Scientist: The starting design is a 63-residue minibinder against phosphoheptose isomerase from Verrucomicrobiota.

The target sequence is MSASESIEFNQLITDATRAIETVRELEPACLDAVGLIETTLKFGGKVMACGNGGSAADASHFTTELLCRFENDRRALAAIALTQDGGFMTACGNDYSFEDLFSRQIDGLGREGDVLVVMSTSGNSPNVIKAIHSAKHLGVKTIALLGRDGGNAKGLADVELIVPVRSTARIQEGHKVIIHILCRLLEKRLFG

The binder starts as FSISLLKTPAGRRRLRRAFNAYILGRHKESAVEGVRDAARLLASFSEEERAAIRRLYEEFRAL

The two are predicted to dock like this:
């Protein structure tokens, strides 16, 4: 391993640690998010989640932790990622637009009392912004995991969790920590 | 408000709205439209109703 590669390796660890430490400042917003999701699930609603690229993987990861399990053996929790139906995504992209990818699913599947969790490192993805607007029109509560300065999505969701660093990868590392915190706290509130 | 509202769909919707208003409405200085709406809804309840909502929310969390 060259000295240059060793320096880069260690800098990446340092950057990740810094991004994760920013999550400490998000505790009040995280607890609000937990409260909204807990309320939704106990009243018989569902969690919907979406994002693009690596954030699509994070959305699917989050809903898997709820629907399947996280750390405890317990009943399935109502959660669906809007990022998994390839047939829908190609049809919507072909017949309407990529911008409609999440909002169209929310329009069809969303019900008042549900909650939408969006994930966008830039906060500028048009399909994410449109998803928030569709959710709000339906009375679906919104939680946004964002990065940088929050982008054009800032101020739109009911709860915002902004990891205030520039790197997409470092933001997503912070988002993953947030996802696991939410899952753990939800399991504790719902099942003890 | 009472936990008996959980017995009907309309009652559940009313309780859910009240709990969401309690969660978000505490942030009265927020610029976020949905948070301001929650704060207005929370303020529209009497002091007794707000105390009951808070109490019921904590009880509901324990279920």
């Amino acid at each position: 391993m060259s000295a240059s590669e060793s320096i880069e390796f260690n800098q990446l660890i340092t950057d990740a640690t810094r991004a994760i430490e920013t999550v400490r400042e998000l505790e009040p917003a995280c607890l609000d998010a937990v409260g909204l999701i807990e309320t939704t699930l106990k009243f018989g609603g569902k969690v919907m989640a979406c994002g693009n690229g690596g954030s699509a993987a994070d959305a699917s990861h989050f809903t898997t932790e709820l629907l399947c399990r996280f750390e405890n053996d317990r009943r399935a929790l109502a959660a669906i990622a809007l990022t998994q139906d390839g047939g829908f995504m190609t049809a919507c992209g072909n017949d309407y637009s990529f911008e409609d990818l999440f909002s169209r699913q929310i329009d069809g599947l969303g019900r008042e009392g549900d909650v939408l969790v969006v994930m966008s490192t830039s906060g500028n993805s048009p399909n994410v912004i449109k998803a928030i607007h569709s959710a709000k029109h339906l009375g679906v509560k919104t939680i946004a995991l964002l990065g940088r300065d929050g982008g054009n999505a800032k101020g739109l969701a009911d709860v915002e969790l902004i990891v205030p660093v520039r790197s997409t990868a470092r933001i997503q590392e912070g988002h993953k920590v947030i996802i696991h915190i939410l899952c753990r706290l939800l399991e504790k509130r719902l099942f003890g | 408000f009472s936990i008996s509202l959980l017995k009907t769909p309309a009652g559940r919707r009313r309780l859910r709205r009240a709990f969401n208003a309690y969660i978000l409405g505490r942030h009265k200085e927020s610029a976020v439209e949905g948070v301001r709406d929650a704060a207005r809804l929370l303020a529209s309840f009497s002091e007794e109703e707000r105390a009951a909502i808070r109490r019921l929310y904590e009880e509901f969390r324990a279920l």

How does it sit?

Colleague: Every structure and binding effect here is computed rather than measured. The binder's helix 2 lies along the target. Its Arg12, Leu15, Arg16 and Phe19 surround target Phe43, together with Leu6 from helix 1 and Phe60 from helix 4. Farther along, binder Asn20, Ile23 and Leu24 cover target Leu36, while binder Arg61 pairs with target Glu38.

Scientist: Binder Phe19 rests on target Phe43, and Ile23 on target Asp32, Gly35 and Leu36. Is Phe19Ile+Ile23Ser harmful or helpful to the complex?

Colleague: Very harmful, by prediction, so the starting design remains our reference, the best so far. The candidate has no reliable placement. Shrinking both hydrophobic side chains may leave gaps, though their effects can't be separated.

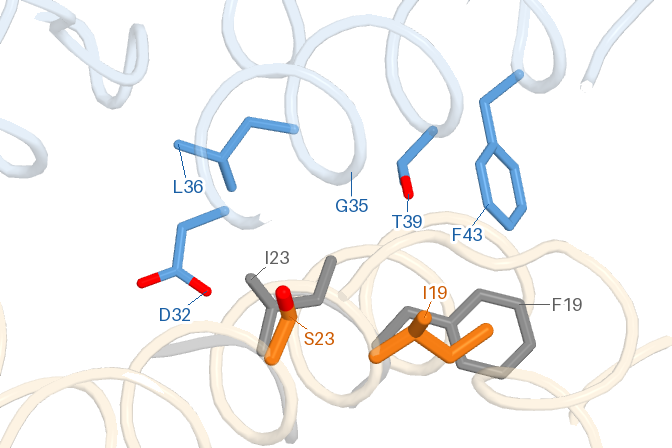
Phe19Ile+Ile23Ser is overlaid on the reference pose near target Asp32, Leu36 and Phe43, with old side chains gray, new ones orange and target residues blue. Throughout, dashed lines are the polar contacts of just the one model drawn; the text counts only contacts that most of the models share.

Scientist: Arg13 in helix 2 grazes target Glu112, and Tyr57 in helix 4 grazes target Gly35, Glu38, Thr39 and Arg189. Which binds more tightly, Arg13Glu+Tyr57Glu or the reference?

Colleague: The reference, by a wide predicted margin. The candidate's position is uncertain, but adding negative charges near target Glu112 and Glu38 could cause repulsion.

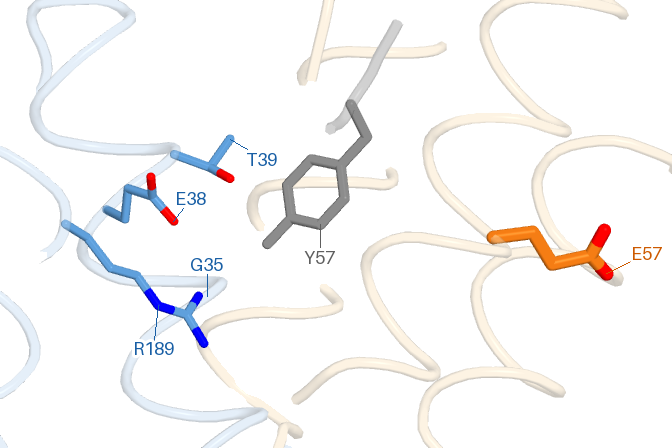
Tyr57Glu is overlaid on the reference pose near target Gly35, Glu38, Thr39 and Arg189.

Scientist: In the loop after helix 2, Glu29 has no lasting contact, while Val32 touches target Gly155 and Asp158. Is Glu29Lys+Val32Thr likely to strengthen binding?

Colleague: Yes, that is the prediction, and both edits enter the reference. Lys29 stays free. Thr32 meets target Gly155 and Glu160 and hydrogen-bonds to the Asp158 backbone, while binder Glu33 gains a backbone-to-backbone hydrogen bond with Gly155. Threonine is shaped like valine but offers a hydroxyl, which plausibly suits this target loop, although Lys29 may contribute.

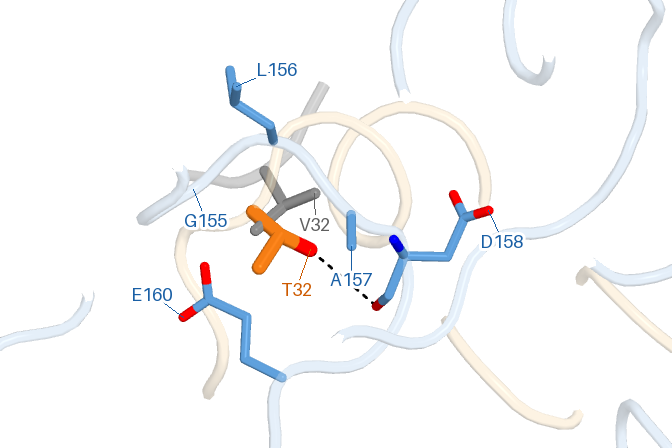
Val32Thr appears beside target Gly155, Asp158 and Glu160.

Scientist: Binder Arg12 leans on target Phe43, and Ile23 on target Asp32, Gly35 and Leu36. What happens with Arg12Ile+Ile23Gly?

Colleague: Predicted binding deteriorates sharply, and no dependable pose emerges. Glycine removes a packing side chain and may loosen helix 2, but replacing Arg12 could also matter.

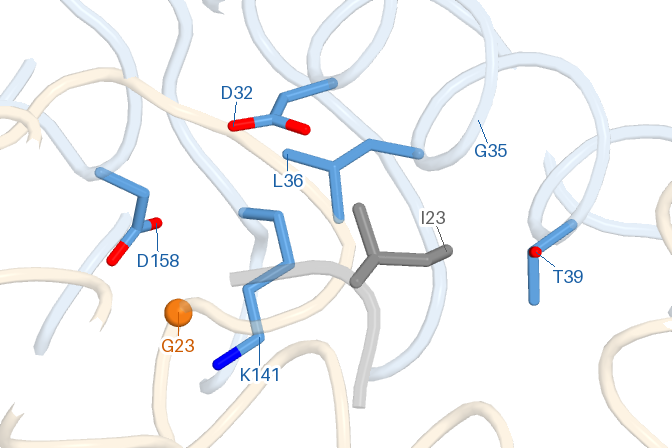
Ile23Gly is overlaid on the reference pose near target Asp32, Gly35 and Leu36.

Scientist: The binder's loop residue His27 hydrogen-bonds to target Asp32, and Ala62 in helix 4 has no regular partner. Is His27Asn+Ala62Lys an upgrade?

Colleague: Yes, a predicted upgrade, and both edits carry forward. Asn27 keeps the bond to Asp32, Lys62 forms no stable contact, and binder Thr32 now also nestles against target Asp158. The smaller amide may fit more comfortably, but the contacts don't settle which edit helps.

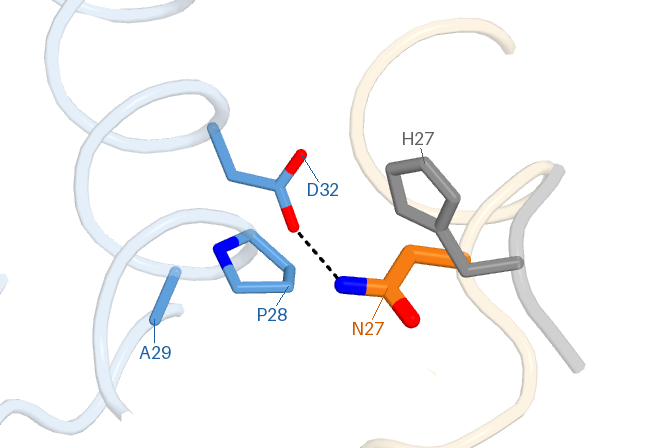
His27Asn appears with target Pro28, Ala29 and Asp32.

Scientist: Binder Asp37 and Ala39 in helix 3 and Leu56 in helix 4 make no sustained target contact. Does Asp37Glu+Ala39Arg+Leu56Ala harm or help the complex?

Colleague: It is predicted to help, and this candidate becomes the reference. The new residues don't engage the target either, so contacts don't explain the gain. Glutamate favors helices more than aspartate does, which might steady the binder.

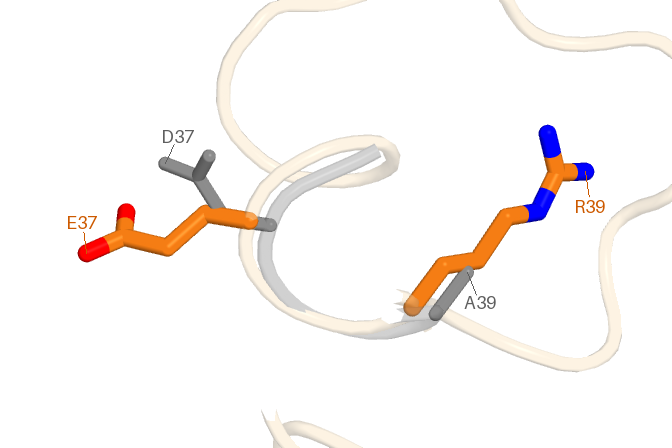
Asp37Glu and Ala39Arg are shown with no target residue close enough to draw.

Scientist: Binder Ser4 in helix 1, Gly25 in helix 2 and Ala31 in the loop also lack firm contacts. Which binds more tightly, Ser4Asp+Gly25Ser+Ala31Lys or the reference?

Colleague: Neither; they are computed to be about equivalent, so the reference stands. The replacements remain off the interface, which probably explains it.

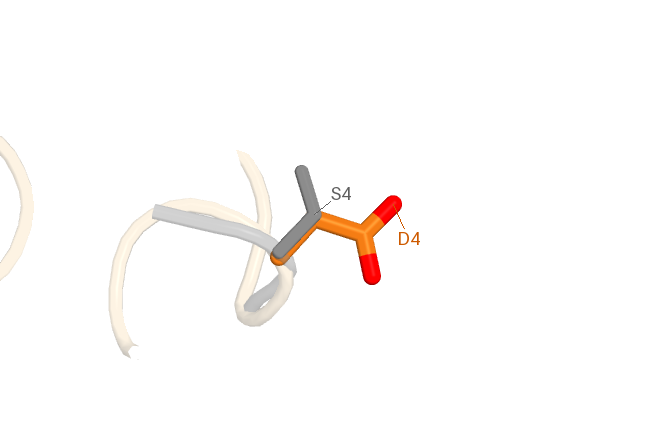
Ser4Asp is shown with no target residue nearby.

Scientist: Binder Arg16 lies against target Phe43, Glu112 and Gly113, and by now forms a salt bridge with Glu112. The terminal Leu63 brushes target Lys42. Is Arg16Pro+Leu63Arg likely to strengthen binding?

Colleague: No, it is expected to weaken it greatly. Arg63 still only brushes Lys42, and Pro16 retains just Phe43. Binder Leu6 and Arg12 lose their hold on Phe43, although Phe60 gains target Thr39. Proline lacks the backbone hydrogen a helix needs and may distort helix 2.

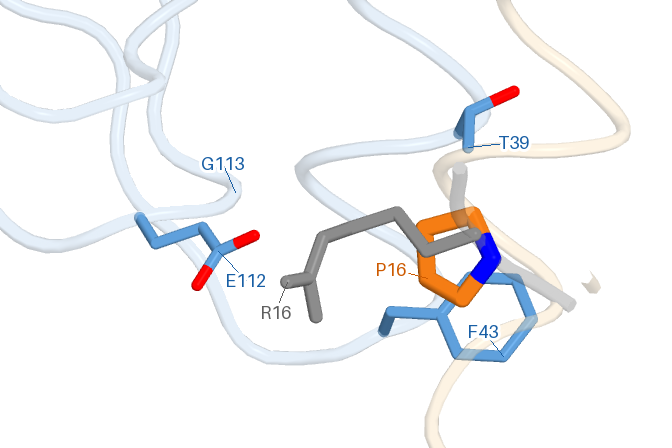
Arg16Pro appears with target Thr39, Phe43, Glu112 and Gly113.

Scientist: Neither binder Ser4 nor Ala10, in helix 2, consistently touches the target. What happens with Ser4Asp+Ala10Glu?

Colleague: Modelled binding stays level, and neither edit is kept. The new carboxylates find no partner, so they presumably face solvent.

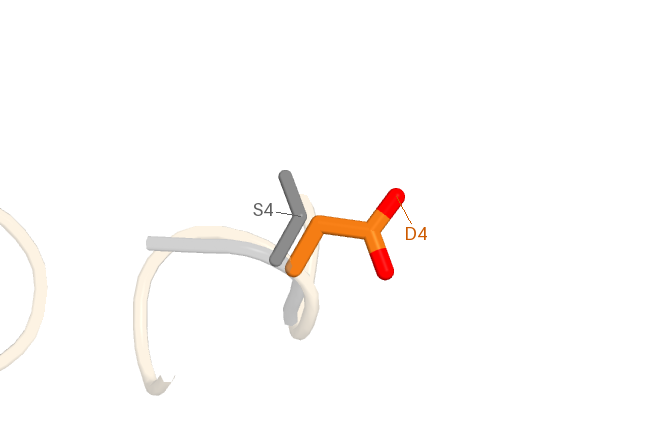
Ser4Asp is pictured without any target residue in range.

Scientist: Binder Arg12 touches target Phe43 and hydrogen-bonds to its backbone, Ile23 covers target Asp32, Gly35 and Leu36, and Lys62 skims target Lys42. Is Arg12Ile+Ile23Arg+Lys62Gln an upgrade?

Colleague: No, a large predicted downgrade, without a trustworthy pose. A long, charged arginine may fit poorly against Gly35 and Leu36. However, Arg12Ile also accompanies the earlier glycine edit and could contribute to both losses.

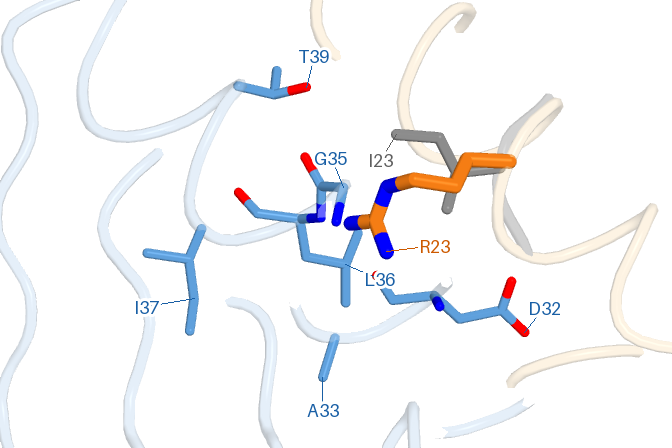
Ile23Arg is overlaid on the reference pose near target Asp32, Gly35 and Leu36.

Scientist: Binder Arg16 has its salt bridge to target Glu112, and Leu24 rests on target Leu36 and Asp158. Is Arg16Tyr+Leu24Tyr harmful or helpful?

Colleague: Strongly harmful in the predictions, despite new contacts. Tyr24 adds target Asp32 and Val159 and hydrogen-bonds to target Lys141 and Asp158, while binder Thr32 bonds to the backbone of target Ala157. Tyr16 touches target Thr39, Phe43 and Gly113 but loses Glu112. Perhaps the bulky rings strain the fit; the contacts alone don't explain the drop.

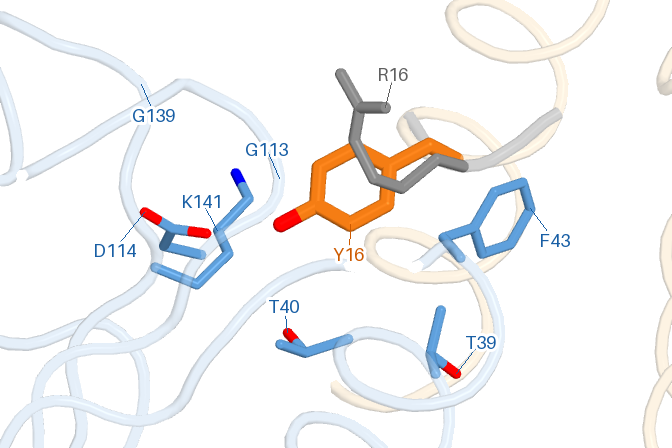
Arg16Tyr appears with target Thr39, Phe43 and Gly113.

Scientist: Binder Phe45, in a loop, has no persistent target contact, like Ser4. Which binds more tightly, Ser4Asp+Phe45Tyr or the reference?

Colleague: Neither, by prediction, so the reference is unchanged. Both positions stay unengaged, and the extra hydroxyl seems easily accommodated.

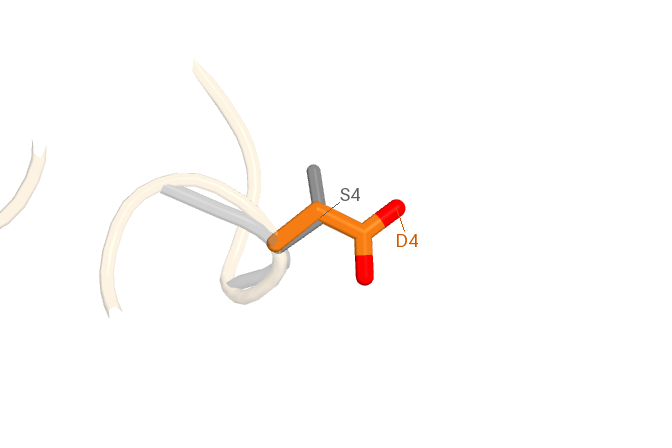
Ser4Asp is shown with the target too distant to draw.

Scientist: Is Ser4Asp+Ala31Lys, at two of those noncontacting binder positions, likely to strengthen binding?

Colleague: No, it is predicted to be neutral and isn't adopted. Even with binder Gly25 left intact, neither new charge finds a target partner, which likely accounts for the tie.

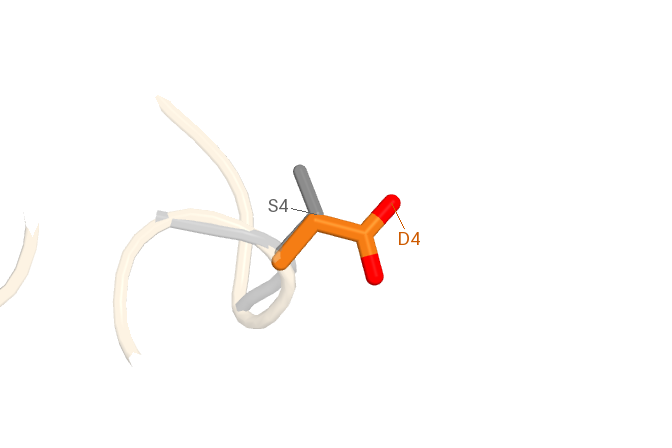
Ser4Asp appears without neighboring target residues.

Scientist: Binder Leu6 and Arg16 both touch target Phe43, and Arg16 also reaches target Glu112 and Gly113. What happens with Leu6Arg+Arg16Thr?

Colleague: Computed binding stays about level, so the reference holds. Arg6 keeps Phe43, while Thr16 gives up its old contacts for target Thr39. Binder Phe19 and Phe60 also gain Thr39, and Phe60 reaches target Glu38, but binder Arg12 and Arg61 lose hydrogen bonds. The new packing may offset the losses, which suggests that the Arg16 salt bridge is dispensable in some settings.

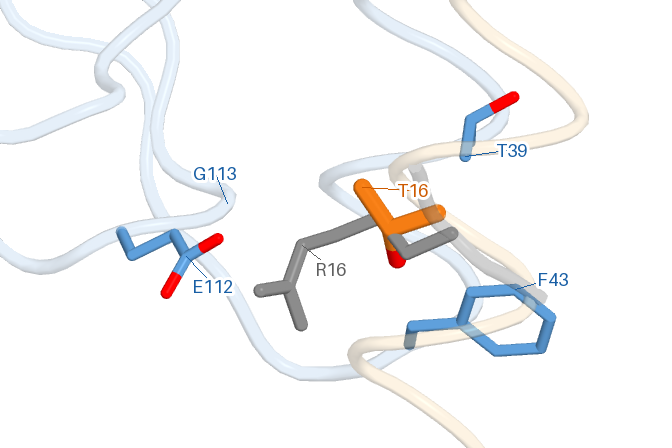
Arg16Thr appears with target Thr39, Phe43, Glu112 and Gly113.

Scientist: Binder Arg13 just reaches target Glu112, Phe19 sits on target Phe43, and Phe60 on target Lys42 and Phe43. Is Arg13Lys+Phe19Arg+Phe60Tyr an upgrade?

Colleague: No, a steep predicted downgrade, with no convincing bound arrangement. Adding a charge and a hydroxyl to the aromatic cluster around Phe43 may disrupt it, though no edit is isolated.

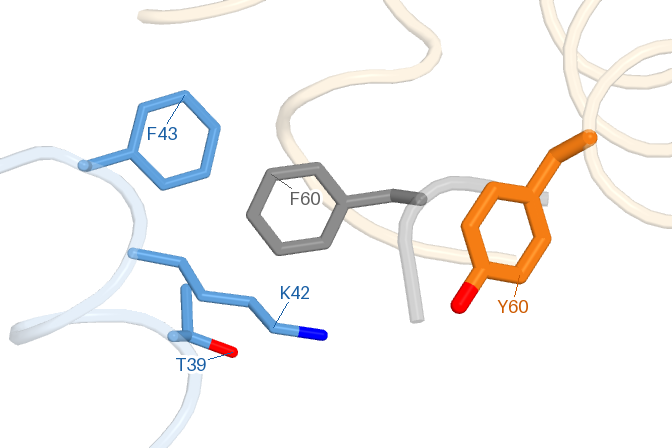
Phe60Tyr is overlaid on the reference pose near target Thr39, Lys42 and Phe43.

Scientist: Binder Arg61 forms a salt bridge with target Glu38 and a backbone hydrogen bond with target Lys42, and presses against the target's like-charged Arg189. Arg16 pairs with target Glu112. Is Arg16Lys+Arg61His harmful or helpful?

Colleague: Very harmful to predicted binding. His61 touches and hydrogen-bonds to target Glu38, Thr39 and Lys42, and Lys16 keeps target Phe43 and Gly113, but both salt bridges vanish. Binder Phe19 gains Thr39, while Arg12 stops packing against Phe43 and Thr32 slips off target Gly155. The new contacts apparently cannot repay those combined losses.

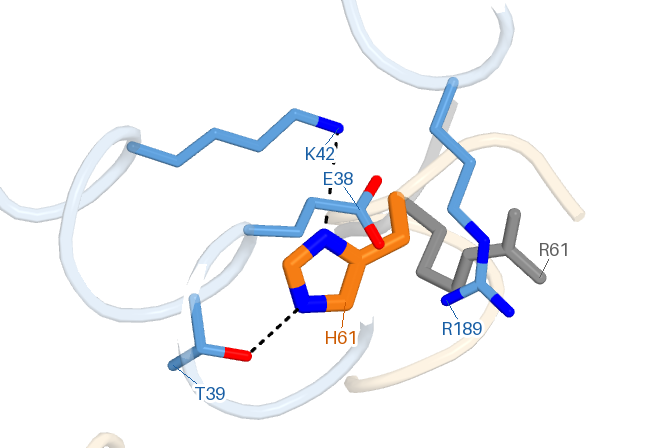
Arg61His appears with target Glu38, Thr39, Lys42 and Arg189.

Scientist: Which design is best overall?

Colleague: The one carrying His27Asn+Glu29Lys+Val32Thr+Asp37Glu+Ala39Arg+Leu56Ala+Ala62Lys. It is predicted to bind far better than the start, with a confidently modelled interface.

Its sequence is FSISLLKTPAGRRRLRRAFNAYILGRNKKSATEGVREARRLLASFSEEERAAIRRAYEEFRKL

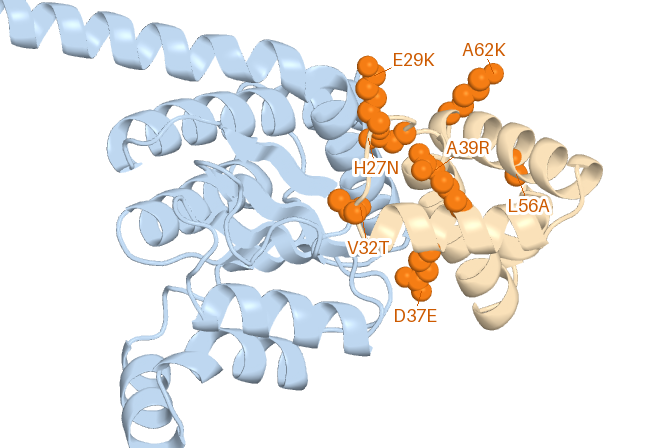
The whole complex shows the target in pale blue and the binder in pale orange, with side chains that differ from the start as orange spheres.

Scientist: What does this target want from a binder?

Colleague: The predictions favor a hydrophobic center, with binder Leu15, Phe19 and Phe60 around target Phe43, flanked by Arg12, and binder Ile23 and Leu24 over target Leu36. Around it, they favor complementary charges: binder Arg16 and Arg17 at target Glu112, Arg61 at target Glu38, and Glu33 at target Lys136. Small polar side chains appear to suit the binder's loop, with Asn27 bonding to target Asp32 and Thr32 to the backbone of target Asp158.

They disfavor candidates that shrink or charge binder positions 19 and 23, put proline in helix 2, or place acids beside the target's glutamates. Position 16 tolerates threonine alongside Leu6Arg, and extra hydrogen bonds don't guarantee a gain. Because every candidate combines edits, these preferences for individual positions remain inferences.